Engineer: The target is a DUF2442 domain-containing protein from Gammaproteobacteria: MTSLNSTNFNMSIDVKFAQAFELEIWVKTNAGHRIIQLNSRDEHTAACTDDAPYIECGLDAALHDEEWHTLSGNLAAFVSAISGLTLQKVQSIIVRGNGRVDNITLSP

The starting antibody Fv is: VH: QVQLTESGPGLVAPSQSLSITCTVSGFSLTKYSTHWVRQPPGKGLEWLVVIRSRGRKNYNSALKSRLSISKDNSKSQVFLKMNSLQTDDTAMYYCARGFTLDYWGQGTTLTVSS VL: DIELTQSPATLSVTPGDSVSLSCRASQSVYYLFHWYQQKSHESPRLLIKYISELESGIPSRFSGSGSGTDFTLSINSVETEDFGMYFCQQGGEHTLTFGGGTKLEIK

In silico complex, binder last:
């Protein structure tokens, strides 16, 4: 994937999937690289685990119901809340699965 | 101090199953993945399988049908099973921590011989 | 699967020489690329993580570089304790692959 190297940390993405999918967000933090993995097949969506380089979290399985859904949030706040780290740069966004994506944005 | 220690049977006959245990200390299995890697005598490293901190598993595709992995977080133990052993499964078997493999056990030797 | 090809298979040098070990991937690899050293009768040891980040406790004469499909481990002024095997490793598809190794030996 092409490097984004963005300091805009508000992410939004529209997804439509019939089966489990995974969103990967590659970032640089003050403690090195992290790959945020949001996976819709994880039965428990509340907790995230920082298993460097991966920050692994569950998404609601209802998100792969073949309807459009918007996933959005501030990545800096997310990283800080989960691991206490400071986000420095968003490097890449990757979607894994068989489905559709639209309106991928990083904004101030 | 991070430590990983493998224990296994040493010698097994062909067609039997291998069971080996990785016991860890100095870190939590709920915070780090554990990987199994093997090395035949005089040869290179072959990655086998991972169990991730939340329990997700990924396998070497060539060996997937013969491998299983599990763990007991409260006992700090990771378990590897390999079925249908053949003589070319003879190797040193290591467990290692995290996706950078930053800590390794000393390894346990498996010999598959009749 | 991503294949890693290390070259040369064996590198014979005199202490004090500077050397480079090559690892080539069959397709592009991002940051999940690491180097390991294995001395005789020992477990592998992480040297360099994420292409170029020196692991704590590793001498500064070791360095890593590269991108895409071409990666290099450099040792500036080889010391006698550096002889042994060197392996590259990638993890970009949630599985891990090692290169075949380069043996660094005394000339």
């Amino acid at each position: 994937m092409t490097s984004l190297n963005s300091t805009n940390f508000n992410m939004s993405i529209d997804v439509k999937f019939a089966q489990a999918f995974e969103l990967e967000i590659w970032v640089k933090t003050n403690a090195g690289h992290r790959i945020i993995q949001l996976n819709s097949r994880d039965e428990h969506t509340a907790a995230c685990t920082d298993d460097a380089p991966y920050i692994e979290c569950g998404l609601d399985a209802a998100l792969h119901d073949e309807e459009w859904h918007t996933l959005s949030g501030n990545l800096a706040a997310f990283v800080s809340a989960i691991s206490g780290l400071t986000l420095q740069k968003v490097q890449s966004i990757i979607v894994r699965g068989n489905g559709r994506v639209d309106n991928i944005t990083l904004s101030p | 101090q991070v430590q990983l220690t493998e224990s296994g049977p040493g010698l097994v006959a062909p067609s039997q199953s291998l069971s080996i245990t990785c016991t860890v200390s100095g870190f939590s299995l709920t915070k780090y993945s554990t990987h199994w890697v093997r090395q035949p005598p005089g040869k290179g490293l072959e990655w086998l399988v991972v169990i991730r901190s939340r329990g997700r598993k990924n396998y070497n595709s060539a060996l997937k049908s013969r491998l299983s992995i599990s763990k007991d977080n409260s006992k700090s133990q990771v378990f590897l099973k390999m079925n249908s052993l053949q003589t070319d499964d003879t190797a040193m078997y290591y467990c290692a921590r995290g996706f950078t493999l930053d800590y390794w056990g000393q390894g346990t030797t498996l010999t598959v011989s009749s | 699967d991503i294949e890693l090809t290390q070259s040369p298979a064996t590198l014979s040098v005199t202490p004090g020489d500077s050397v480079s070990l090559s690892c080539r991937a069959s397709q592009s690899v991002y940051y999940l690329f690491h180097w390991y050293q294995q001395k005789s009768h020992e477990s592998p040891r992480l040297l360099i993580k994420y292409i170029s980040e020196l692991e704590s406790g590793i001498p500064s004469r070791f360095s890593g570089s590269g991108s895409g499909t071409d990666f290099t481990l450099s040792i500036n002024s080889v010391e006698t304790e550096d002889f042994g095997m060197y392996f590259c490793q990638q993890g970009g598809e949630h599985t891990l692959t090692f290169g075949g190794g380069t043996k660094l030996e005394i000339k």

What does the site look like?

Analyst: It is mostly strands. The heavy chain (HC) faces acidic Glu22, Asp42, Asp51 and Glu56, plus Pro53 and Tyr54. The light chain (LC) covers Trp26, His33 and Ile35. Each chain is numbered sequentially, and residues without HC or LC are the target's. All structures and outcomes here are computed predictions, not measurements.

Engineer: What does HC Phe99→Trp + LC His94→Tyr do?

Analyst: HC Phe99 rests against Pro53 and Tyr54, while LC His94 hydrogen-bonds to Glu24 and Gln37. The pair ranks better than the start and becomes the reference, on which further mutations are built. HC Trp99 keeps the same partners. LC Tyr94 retains those bonds, adds one to Glu22 and lies against Gln37 and Tyr54, though HC Ser53 loses its bonds to Asp51. The larger rings may fill the interface better, but neither can be credited alone.

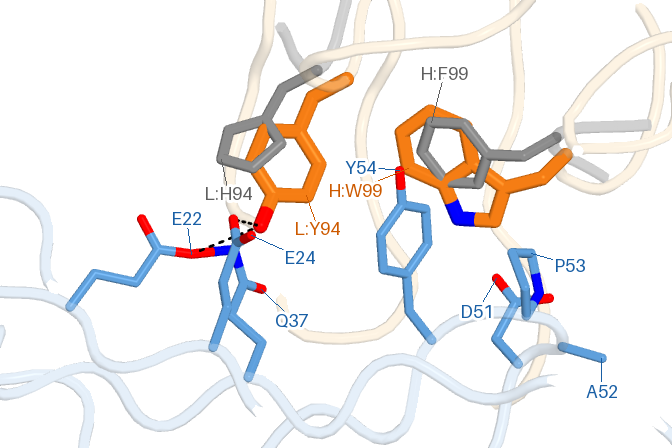
LC His94→Tyr and HC Phe99→Trp near Glu24, Gln37 and Tyr54, with old side chains gray, new ones orange and target residues blue. Throughout, dashed lines are the polar contacts of just the one model drawn; the text follows the consensus of the predictions, so the two can differ.

Engineer: And HC Lys31→Gly + LC Tyr31→Trp?

Analyst: HC Lys31 grazes Asp50 and Asp51, and LC Tyr31 contacts Trp26 and His33. This trial ranks about the same, so the reference stays. LC Trp31 adds packing with Arg34, Ile35 and Pro53 and hydrogen bonds to His33 and Gln91, while HC Arg52 loses packing with Glu56. The extra contacts bring no net benefit.

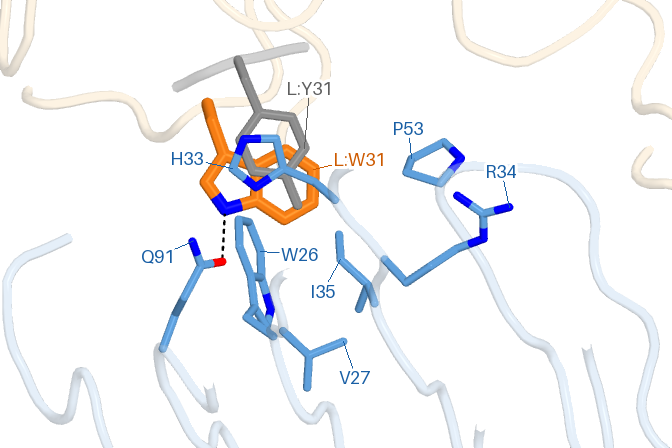
LC Tyr31→Trp beside Trp26, His33 and Ile35.

Engineer: What about HC Tyr32→Leu + HC Ser33→Ile?

Analyst: HC Tyr32 only brushes Asp51, to which HC Ser33 makes a backbone hydrogen bond. The variant ranks far worse. Its placement on the target is too uncertain to read contacts from, so crowding near Asp51 is only a guess.

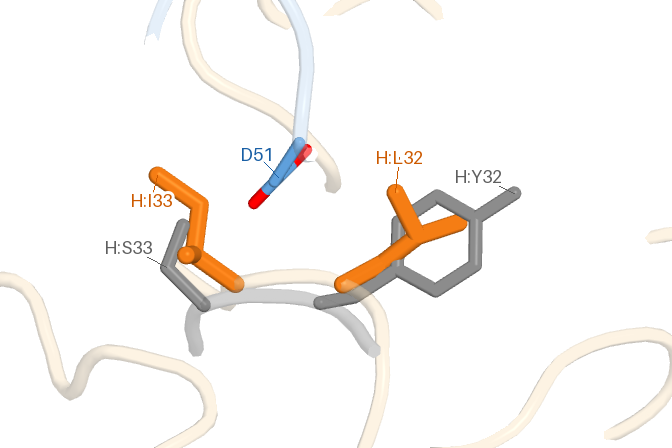
HC Ser33→Ile and HC Tyr32→Leu near Asp51.

Engineer: How does LC Tyr31→Trp + LC Leu96→Ala fare?

Analyst: LC Tyr31 sits against Trp26 and His33, and LC Leu96 has no consistent target partner. The prediction comes out level, leaving the reference unchanged. The tryptophan again broadens its contacts, HC Arg52 again loses packing with Glu56, and LC Ala96 stays unengaged.

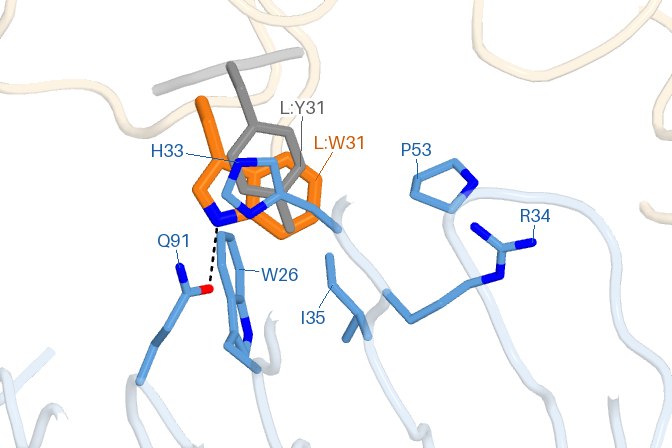
LC Tyr31→Trp with Trp26, His33, Pro53 and Gln91.

Engineer: What happens with HC Tyr32→Arg + LC Gly92→Phe?

Analyst: HC Tyr32 skims Asp51, and LC Gly92 makes no lasting contact. The pair outperforms the reference in silico and replaces it. LC Phe92 settles against Trp26 and Ile94, whereas HC Arg32 only grazes Asp50 and Asp51. Covering that hydrophobic patch is a plausible reason, though positive charge near the aspartates could also help.

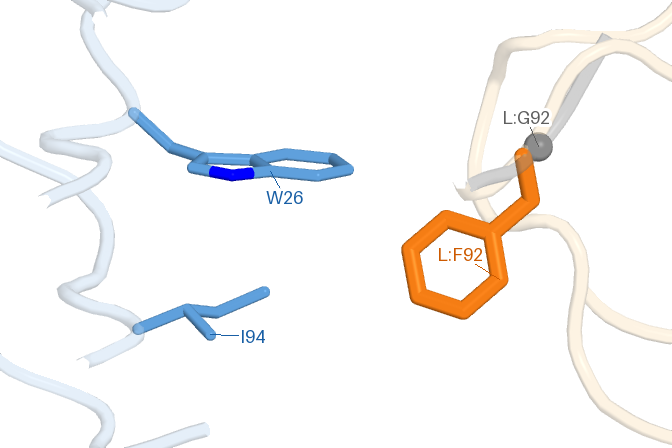
LC Gly92→Phe beside Trp26 and Ile94.

Engineer: And LC Tyr31→Gln + LC Tyr94→Phe?

Analyst: LC Tyr31 contacts Trp26 and His33, and LC Tyr94 hydrogen-bonds to Glu24 and Gln37. This is predicted to impair binding. LC Gln31 keeps its neighbours and bonds to His33, while LC Phe94 still packs but has no hydroxyl for hydrogen bonding. Those lost bonds may explain the result, as may the ring removed at LC 31.

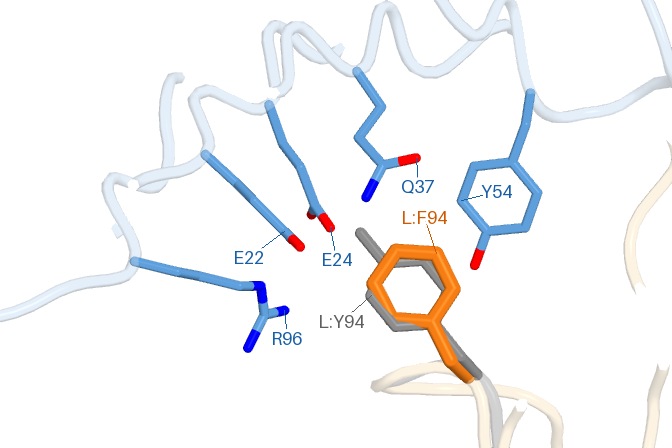
LC Tyr94→Phe among Glu24, Gln37 and Tyr54.

Engineer: What of HC Arg52→Lys + HC Trp99→Tyr?

Analyst: HC Arg52 bonds to Gln37 and forms a salt bridge with Glu56, and HC Trp99 covers Pro53 and Tyr54. The variant comes out behind in the prediction. HC Lys52 hardly reaches either partner, while HC Tyr99 keeps the packing and adds Asp51. Either the weakened polar contacts or the smaller ring could be responsible.

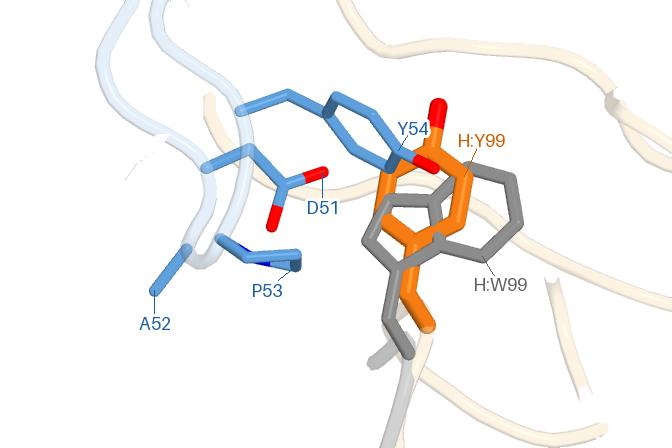
HC Trp99→Tyr near Asp51, Pro53 and Tyr54.

Engineer: How about HC Lys31→Ile + HC Ser33→Arg?

Analyst: HC Lys31 lies at the fringe of Asp50 and Asp51, and HC Ser33 has its backbone bond to Asp51. This trial underperforms heavily in silico. HC Ile31 remains peripheral, and HC Arg33 gains salt bridges to Asp51 and Glu56, but HC Arg54 loses packing with Thr49 and Glu56. Despite its complementary charge, a bulky HC 33 may disturb its neighbours.

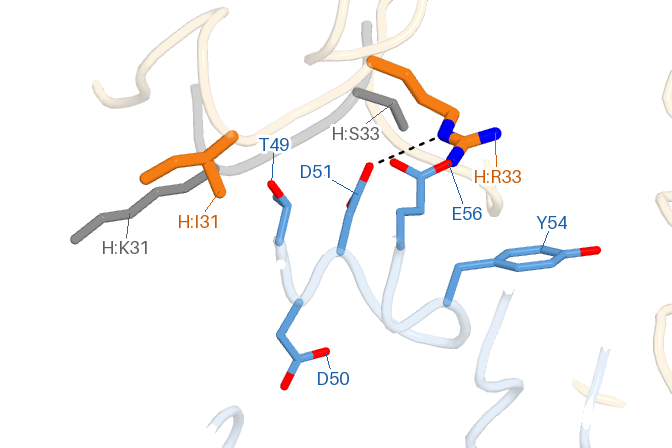
HC Ser33→Arg and HC Lys31→Ile near Asp50, Asp51 and Glu56.

Engineer: What does LC Leu32→Ile + LC Phe92→His give?

Analyst: In the reference, LC Leu32 touches Pro53, and LC Phe92 spans Trp26 and Ile94. The pair ranks worse. LC Ile32 only brushes Ile35, LC His92 keeps just Trp26, and HC Arg56 loses its salt bridge to Glu22. Thinner hydrophobic packing is a likely cause.

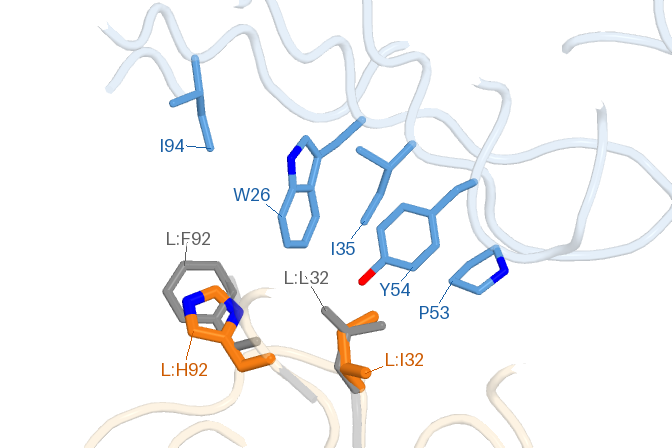
LC Leu32→Ile and LC Phe92→His with Trp26, Ile35, Pro53 and Ile94.

Engineer: And LC Tyr31→Gln + LC Phe92→Ile?

Analyst: Both existing rings meet Trp26, with LC Tyr31 also on His33 and LC Phe92 on Ile94. Replacing them is predicted to impair binding. LC Gln31 holds the same partners, but LC Ile92 loses steady contact, suggesting that this position needs reach as well as hydrophobicity.

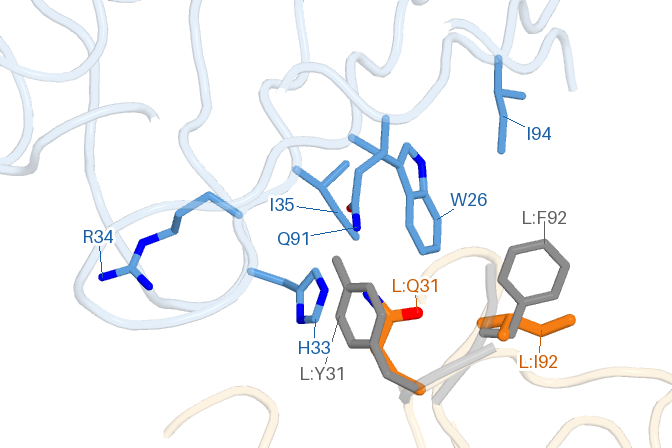
LC Tyr31→Gln and LC Phe92→Ile around Trp26, His33 and Ile94.

Engineer: What about HC Ser33→His + HC Arg54→Ile?

Analyst: HC Ser33 bonds to Asp51, and HC Arg54 to His44, Ala47 and Thr49. The prediction puts this variant far behind. HC His33 adds contact with Asp51, while HC Ile54 loses the hydrogen bonds. Either could matter, but enlarging HC 33 once more accompanies a large drop.

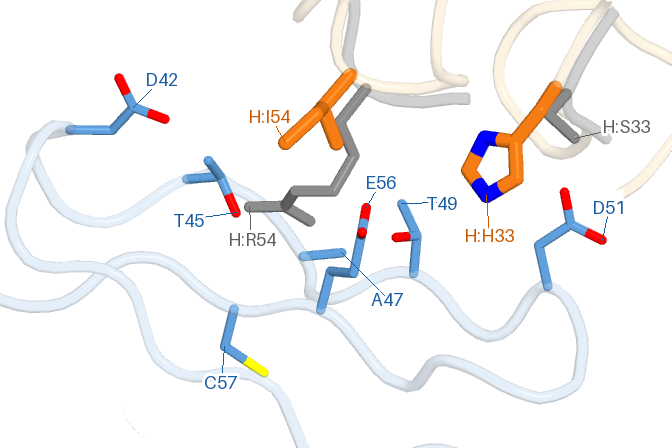
HC Arg54→Ile and HC Ser33→His near Asp42, Thr49 and Asp51.

Engineer: How does HC Arg56→Leu + LC Tyr31→Trp fare?

Analyst: HC Arg56 pairs with Glu22, and LC Tyr31 lies on Trp26 and His33. This combination comes out ahead in the prediction and becomes the reference. HC Leu56 rests against Asn39 and Arg41, and LC Trp31 extends to Ile35 and Pro53. HC Arg52 switches its salt bridge from Glu56 to Glu22, while Arg96 trades LC Glu93 for LC Phe92 and LC Tyr94. Since earlier pairs containing this tryptophan are neutral, the leucine or the combination may be what helps.

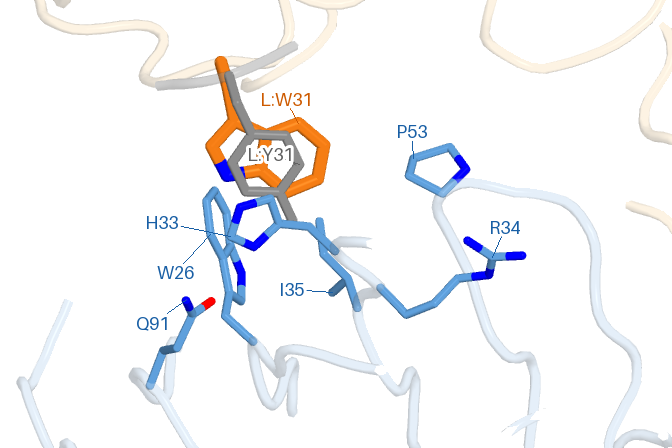
LC Tyr31→Trp among Trp26, His33, Ile35 and Pro53.

Engineer: And HC Leu56→Gly + LC Tyr50→Leu?

Analyst: HC Leu56 contacts Asn39 and Arg41, and LC Tyr50 contacts Pro53. The trial underperforms in silico. LC Leu50 still meets Pro53, but HC Trp99 no longer does, and HC Gly56 has no stable partner. Lost packing or a more flexible loop may be the cost.

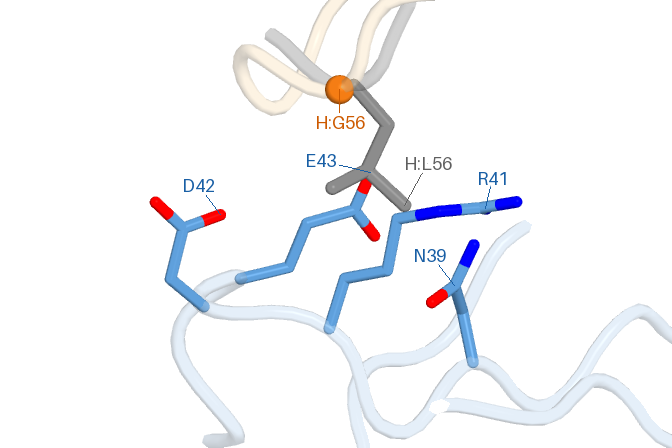
HC Leu56→Gly beside Asn39 and Arg41.

Engineer: What happens with HC Leu56→Tyr + LC Tyr30→Thr?

Analyst: HC Leu56 sits on Asn39 and Arg41, and LC Tyr30 on Met1 and Trp26. Together the mutations rank worse. HC Tyr56 only skims its neighbours, LC Thr30 misses Met1, and LC Phe92 loses Ile94. Several polar contacts rearrange, but looser packing seems the simplest explanation.

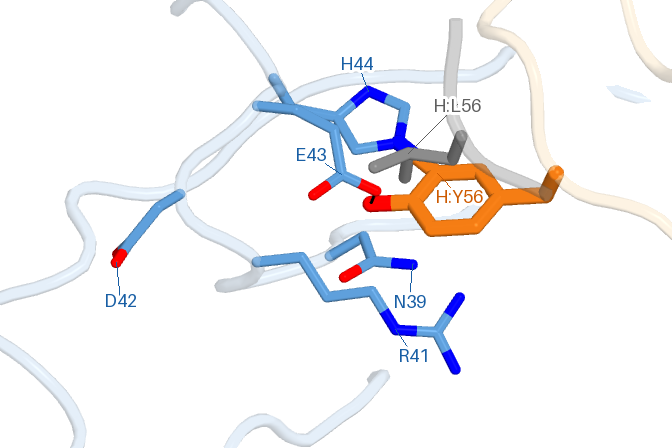
HC Leu56→Tyr near Asn39, Arg41 and His44.

Engineer: What does HC Arg52→Met + HC Arg54→Ala do?

Analyst: HC Arg52 forms a salt bridge with Glu22. HC Arg54 forms one with Asp42 and bonds to His44, Ala47 and Thr49. The variant ranks about the same, and the reference stays. Both new residues make little contact, but HC Ser53 now packs against Thr49, and HC Lys57 and HC Asn58 bond to Arg41. These may compensate, or the salt bridges may be worth little after the cost of shedding water.

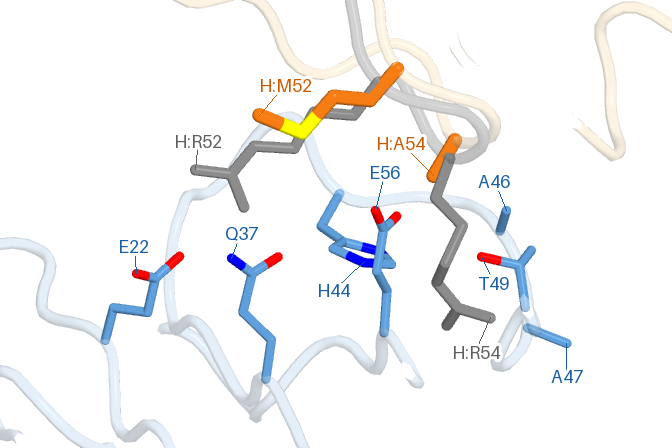
HC Arg54→Ala and HC Arg52→Met near Glu22, His44, Thr49 and Glu56.

Engineer: Which design is best overall?

Analyst: It carries HC Tyr32→Arg + HC Arg56→Leu + HC Phe99→Trp + LC Tyr31→Trp + LC Gly92→Phe + LC His94→Tyr. It ranks far better than the start, with a confidently modelled interface: VH: QVQLTESGPGLVAPSQSLSITCTVSGFSLTKRSTHWVRQPPGKGLEWLVVIRSRGLKNYNSALKSRLSISKDNSKSQVFLKMNSLQTDDTAMYYCARGWTLDYWGQGTTLTVSS VL: DIELTQSPATLSVTPGDSVSLSCRASQSVYWLFHWYQQKSHESPRLLIKYISELESGIPSRFSGSGSGTDFTLSINSVETEDFGMYFCQQGFEYTLTFGGGTKLEIK

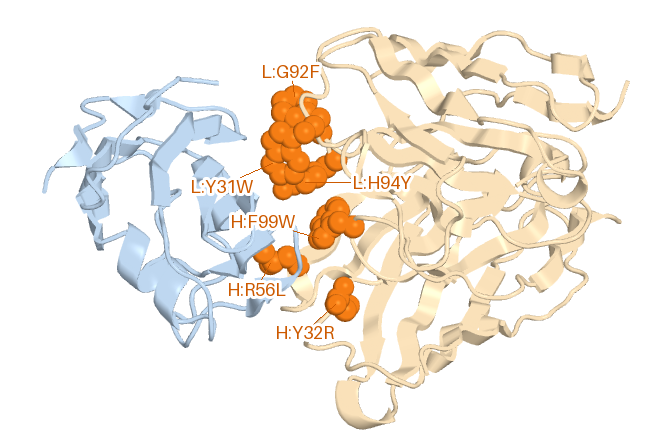
The final complex, with the target pale blue, the binder pale orange and mutated side chains as orange spheres.

Engineer: So what does this target want from a binder?

Analyst: With mutations always paired, individual preferences are inferences. The predictions favor aromatics around Trp26 at LC 30, LC 31 and LC 92, with phenylalanine at the last reaching Ile94. They also favor a hydrogen-bonding tyrosine at LC 94 facing Glu24 and Gln37, tryptophan at HC 99 over Pro53 and Tyr54, and a medium-sized leucine at HC 56 against Asn39 and Arg41.

They favor keeping the small HC Ser33 beside Asp51, since every pair that enlarges it ranks far worse, and they disfavor trimming the aromatic contacts. Salt bridges alone are a poor guide: a variant that adds them falls far behind, while one lacking HC Arg52 and HC Arg54 holds level.